# Fitting an antibody Fv to a bacterial DUF5615 protein

A site made largely of polar loops poses a chemical problem: its charges, amides and exposed backbone already have partners in water, and a binder has to compensate for whatever water it displaces. That is the situation on this bacterial DUF5615 domain-containing protein, where such groups share the surface with a phenylalanine.

Target sequence: MIKFLADENFNNQIVRGILRQNPDIDLVRVQDVNLSGFDDPTVLDWAAKQERIVLTHDVATMITFAYQRIQVGLSMPGLFEVSRRVPVGLAIEEIILIAECSLEGEWEGQVRFLPLR

Starting Fv: VH: EVQLQESGPSLVKPSQTLSLTCSVTGDTSSLNQLSWIRKFPGNKLEYMGYINVPGSTYYHPSLKSRISITRDTSKNQYYLQLNSVTTEDTATYYCASYSGSVWGAGTTVTVSS VL: DIVLTQSPATLSVTPGDSVSLSCRASQSVYNNLHWYQQKSHESPRLLIKYIDELESGIPSRFSGSGSGTDFTLSINSVETEDFGMYFCQQSEDKPYTFGGGTKLEIK

All complexes here are computer models, and the binding outcomes drawn from them are predictions, not measurements. Numbering is sequential along each chain and follows no antibody scheme.

At the start, the heavy chain covers the target loop from Asn34 to Phe38. The light chain meets the charged region, including target Glu8, Arg16, Arg29 and Arg84. Each variant is built on and compared with the best design so far, called the reference.

## Light-chain Asn32Gln/Asp52Glu

Here's the takeaway for light-chain Asn32Gln/Asp52Glu: predicted binding deteriorates sharply. In the reference, Asn32 in CDR-L1 only grazes target Glu8 and Asn9, while Asp52 in CDR-L2 forms a salt bridge with target Arg16. Each mutation adds just one methylene, but the variant cannot be placed reliably on the target, so its contacts offer no explanation. Both mutations are dropped.

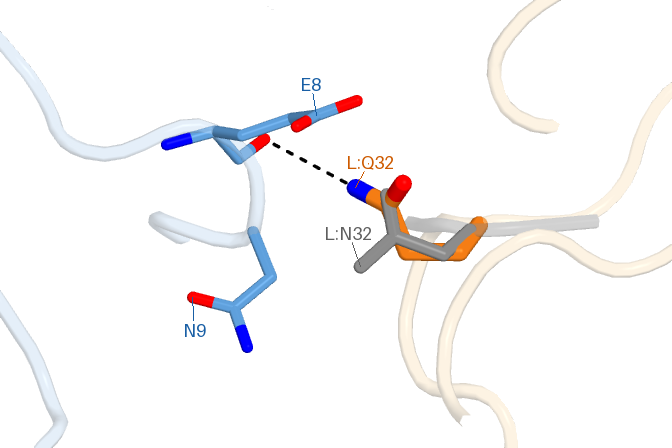
Light-chain Asn32Gln near target Glu8 and Asn9, with the old side chain gray, the new one orange and target residues blue. The close-ups each come from a single predicted structure, whose polar contacts are dashed; the text goes by what most predictions agree on, which may be fewer bonds.

## Light-chain Tyr30Gln/Asn32Lys

Tyr30Gln/Asn32Lys within CDR-L1 is predicted to favor binding. Light-chain Gln30 hydrogen-bonds to target Arg84, which the tyrosine only rests against. Lys32 packs against target Glu8, forms a salt bridge with it and hydrogen-bonds to Asn9.

Between them, light-chain Asn31 trades its hydrogen bonds to target Asn12 and the Phe10 backbone for one to the Glu8 backbone, and heavy-chain Asn52 gains contact with target Phe38. Neither mutation can take sole credit, and the pair becomes the reference.

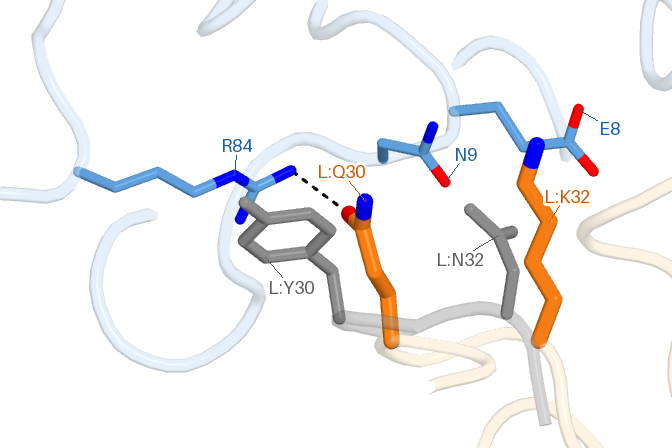
Light-chain Tyr30Gln/Asn32Lys with target Glu8, Asn9 and Arg84.

## Light-chain Lys32Leu

The thing to know about light-chain Lys32Leu is that it strengthens the modeled interaction. The salt bridge to target Glu8 and hydrogen bond to Asn9 disappear, and leucine packs against both residues. Light-chain Gln30 also settles against target Arg84. A plausible reading is that fit matters more than charge here, since leucine makes contact without the cost of stripping water from an ammonium group. Leu32 is carried forward.

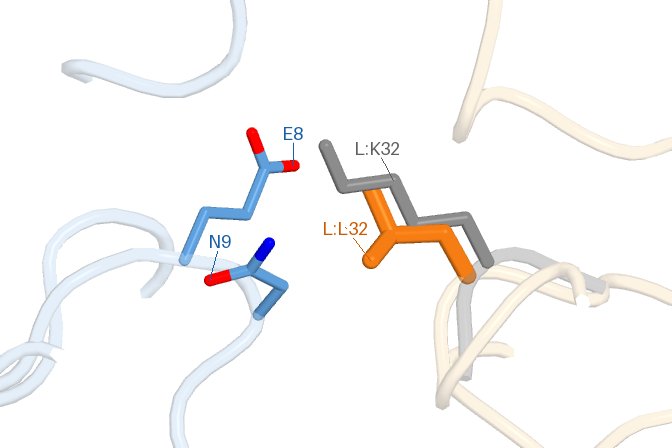
Light-chain Lys32Leu with target Glu8 and Asn9.

## Heavy-chain Tyr98Leu/light-chain Gln30Arg

Heavy-chain Tyr98Leu/light-chain Gln30Arg vs. the reference: much weaker, by prediction. Tyr98 in CDR-H3 normally lies against target Ser36 and Gly37, and Gln30 hydrogen-bonds to target Arg84. The variant yields no trustworthy complex. Losing the flat ring could hurt, as could putting two arginines together, but the effects cannot be separated. The reference stands.

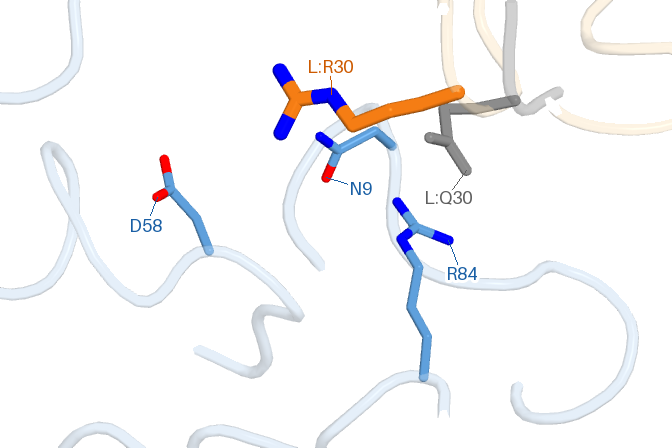
Light-chain Gln30Arg with target Asn9, Asp58 and Arg84.

## Heavy-chain Tyr50Phe

Were the binder to take on heavy-chain Tyr50Phe, the expected result would be essentially no change in binding. This CDR-H2 tyrosine only brushes target Gly37, and phenylalanine makes no consistent contact. The hydroxyl apparently contributes little in this background. The reference keeps its tyrosine.

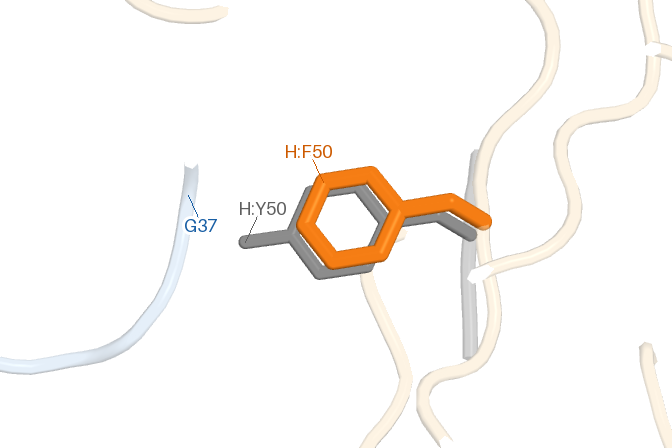
Heavy-chain Tyr50Phe with target Gly37.

## Light-chain Tyr50Thr

The takeaway for light-chain Tyr50Thr is that computed binding deteriorates badly. This CDR-L2 tyrosine hydrogen-bonds to target Glu8 and Ser36 and packs against target Glu8 and Gln31, linking separate stretches of the site. Threonine also has a hydroxyl, but probably lacks the reach to do the same job. No dependable binding arrangement emerges, and the mutation is discarded.

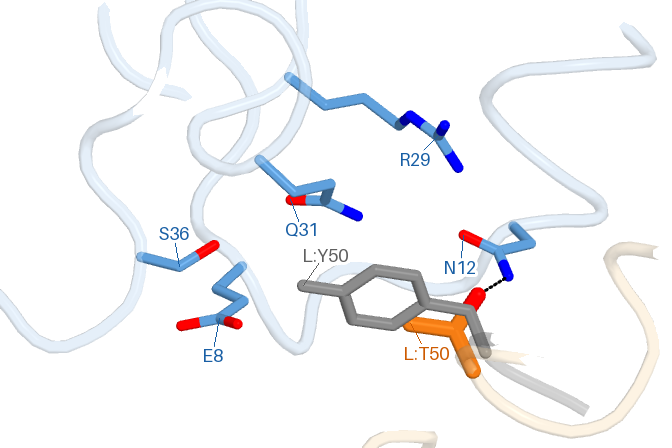
Light-chain Tyr50Thr with target Glu8, Asn12, Arg29, Gln31 and Ser36.

## Heavy-chain Asn32Thr/light-chain Asn31Arg

Heavy-chain Asn32Thr/light-chain Asn31Arg, in the first CDR of each chain, strongly disfavors predicted binding. Thr32 keeps the hydrogen bond to the target Asn34 backbone but leans on Asn34 instead of Phe38. Arg31 loses the bond to the target Glu8 backbone and uses its own backbone to bond to target Asn9.

Elsewhere, light-chain Glu92 gains a hydrogen bond to target Asn9, while light-chain Asp52 loses its salt bridge with target Arg16. Either mutation could be responsible, and neither is kept.

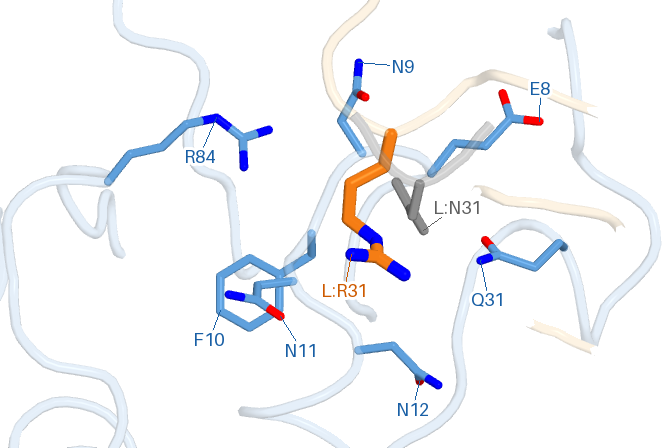
Light-chain Asn31Arg with target Glu8 through Asn12, Gln31 and Arg84.

## Light-chain Tyr50His

What to know about light-chain Tyr50His is that it greatly weakens the modeled interaction. Histidine still hydrogen-bonds to target Glu8 and touches target Gln31, but the bond to Ser36 and the packing against Glu8 are gone. A smaller polar ring seems unable to span everything that tyrosine does, so tyrosine stays.

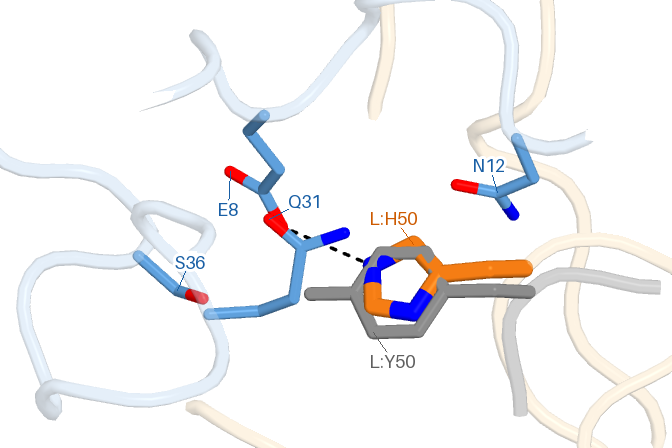
Light-chain Tyr50His with target Glu8, Asn12, Gln31 and Ser36.

## Light-chain Asn31Gln

Light-chain Asn31Gln vs. the reference: stronger predicted binding. Asparagine hydrogen-bonds to the target backbone at Glu8 alone, whereas glutamine reaches it at Glu8, Phe10 and Asn12. Its packing extends from target Asn9 to include Asn12, and light-chain Glu53 gains a salt bridge with target Arg16. The extra methylene likely puts the amide where it can both donate and accept bonds along the loop. This variant becomes the reference.

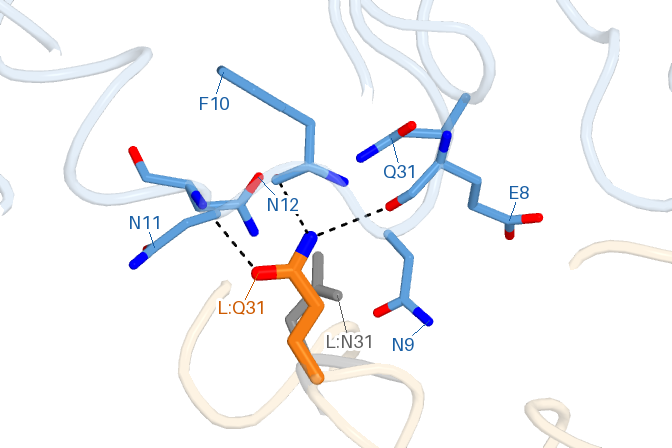
Light-chain Asn31Gln with target Glu8 through Asn12 and Gln31.

## Light-chain Tyr50Thr in the Asn31Gln background

Were this reference to take on light-chain Tyr50Thr, the result would be a large predicted loss of binding. Threonine hydrogen-bonds to target Asn12 but gives up tyrosine's contacts with target Glu8, Gln31 and Ser36. Light-chain Glu53 also loses its links to target Asn12 and Arg16. The added CDR-L1 bonds apparently cannot cover for the missing ring, and the reference is unchanged.

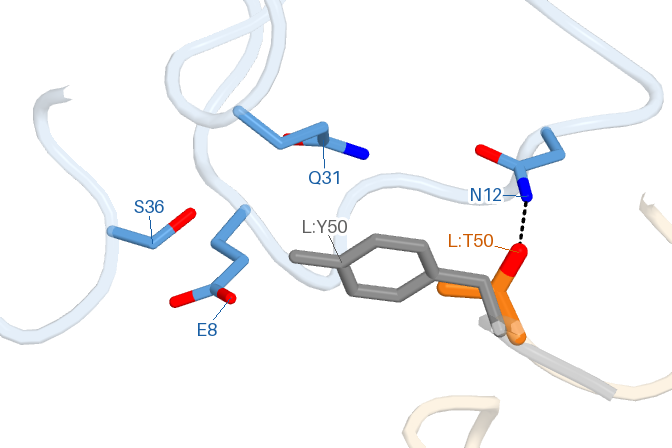
Light-chain Tyr50Thr with target Glu8, Asn12, Gln31 and Ser36.

## Heavy-chain Asn52Asp/light-chain Leu32Asn

Here's the takeaway for heavy-chain Asn52Asp/light-chain Leu32Asn: modeled binding falls steeply. In CDR-H2, Asp52 hardly meets target Phe38, against which asparagine packs. Light-chain Asn32 exchanges leucine's packing against target Glu8 and Asn9 for a hydrogen bond to Asn9. Heavy-chain Tyr50 also loses a bond it makes to the target Gly37 backbone in the current reference. Poorer packing at either mutated position could explain the drop, and both are rejected.

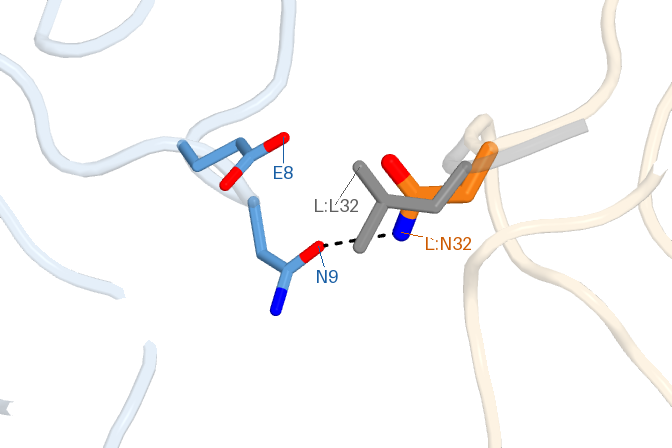
Light-chain Leu32Asn with target Glu8 and Asn9.

## Heavy-chain Ser30Pro/Tyr98Asp

Ser30Pro/Tyr98Asp within the heavy-chain binding loops is expected to disfavor binding. Ser30 in CDR-H1 only skims target Asn34, Tyr98 covers target Ser36 and Gly37, and neither replacement holds a contact. Heavy-chain Asn32 also loses its bond to the target Asn34 backbone, and heavy-chain Gln33 comes off target Phe38. The missing ring is one suspect, though proline could also distort CDR-H1. Neither mutation goes forward.

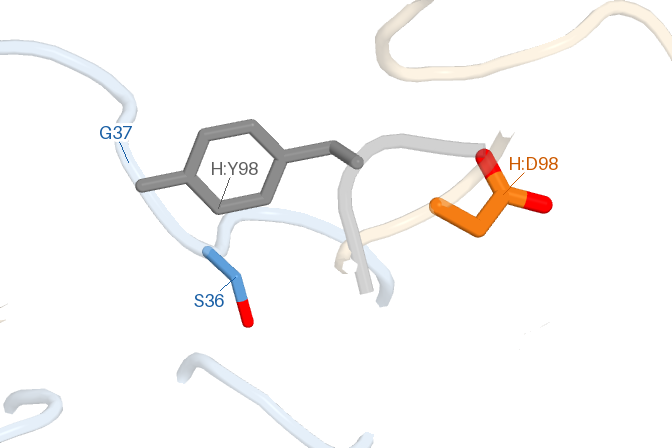
Heavy-chain Tyr98Asp with target Ser36 and Gly37.

## Heavy-chain Ser30Phe/light-chain Glu53Tyr

The thing to know about heavy-chain Ser30Phe/light-chain Glu53Tyr is that it severely weakens the predicted interaction. Ser30 makes little contact, but Glu53 in CDR-L2 pairs with target Arg16 and Arg29 and hydrogen-bonds to Asn12. Removing that charge is a plausible cause, although the variant has no reliable modeled placement and the bulky phenylalanine may contribute. The reference stands.

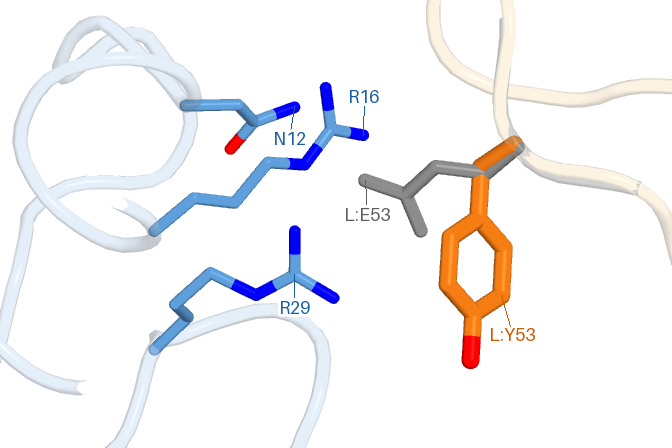
Light-chain Glu53Tyr, laid onto the earlier design's pose, with target Asn12, Arg16 and Arg29.

## Heavy-chain Asn52Thr

Heavy-chain Asn52Thr vs. the reference: about equivalent in computed binding. Both side chains rest against target Phe38, which suggests that another small neutral residue can supply this contact without an amide. With no clear gain, Asn52 stays.

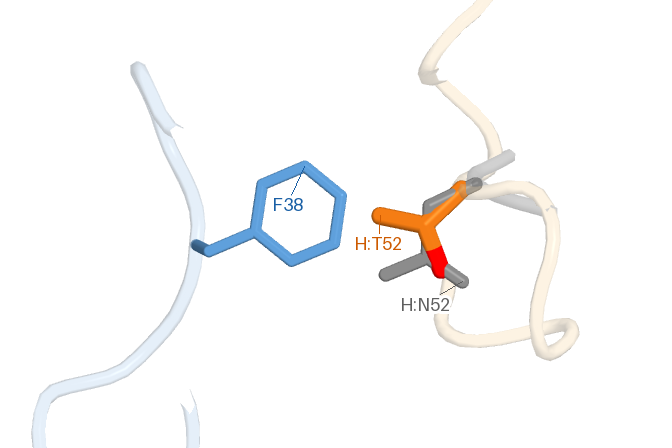
Heavy-chain Asn52Thr with target Phe38.

## Heavy-chain Pro54Leu

Were the binder to take on heavy-chain Pro54Leu, the result would be an improvement in predicted binding. This CDR-H2 proline has no lasting target contact, while leucine packs against target Phe38, and neighboring heavy-chain Val53 joins it. Added nonpolar contact probably helps, and removing proline may also let the loop adjust. The mutation is kept.

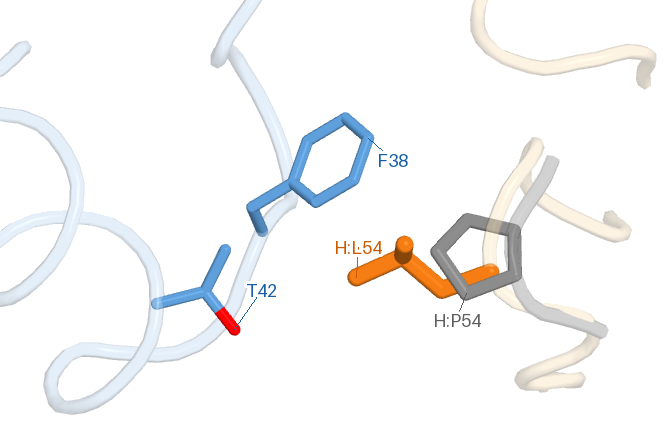
Heavy-chain Pro54Leu with target Phe38 and Thr42.

## Light-chain Tyr30Gln/Asn31Gln/Asn32Leu with heavy-chain Pro54Leu

The best design overall carries these four mutations. Its interface is modeled with confidence, and its predicted binding is far better than that of the starting Fv.

Final Fv: VH: EVQLQESGPSLVKPSQTLSLTCSVTGDTSSLNQLSWIRKFPGNKLEYMGYINVLGSTYYHPSLKSRISITRDTSKNQYYLQLNSVTTEDTATYYCASYSGSVWGAGTTVTVSS VL: DIVLTQSPATLSVTPGDSVSLSCRASQSVQQLLHWYQQKSHESPRLLIKYIDELESGIPSRFSGSGSGTDFTLSINSVETEDFGMYFCQQSEDKPYTFGGGTKLEIK

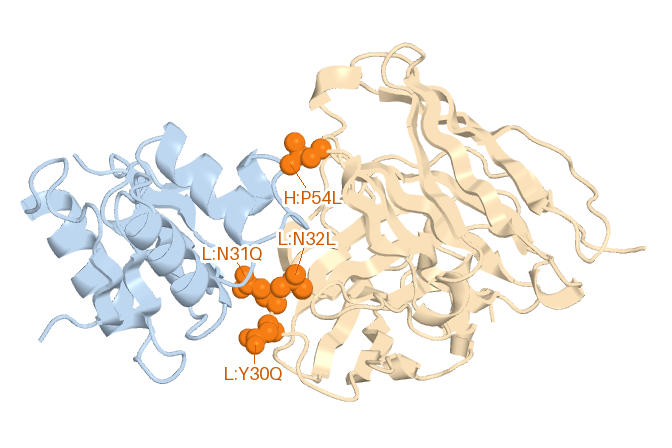
The whole final complex, with the target pale blue, the binder pale orange and side chains that differ from the start as orange spheres.

## What this target wants from a binder

On the light chain, the predictions favor tyrosine at position 50, bridging target Glu8 and Ser36, glutamine at 31, bonding to the target backbone from Glu8 to Asn12, and leucine at 32, packing against target Glu8 and Asn9. Single mutations support each choice. Light-chain Gln30 meets target Arg84, and the acidic Asp52 and Glu53 together engage target Arg16 and Arg29, though these positions are tested only in paired mutations.

On the heavy chain, the models favor neutral packing around target Phe38, supplied by Asn32, Gln33, asparagine or threonine at 52, Val53 and Leu54. Heavy-chain Tyr98 over target Ser36 and Gly37 also looks worth preserving.

The clearest thing to avoid is shrinking light-chain Tyr50 to threonine or histidine. More tentatively, the predictions argue against arginine at light-chain 30 or 31, aspartate at heavy-chain 52 or 98, and removing the acid at light-chain 53. Even on this polar site, a well-fitted nonpolar side chain can be predicted to outperform one that makes a salt bridge.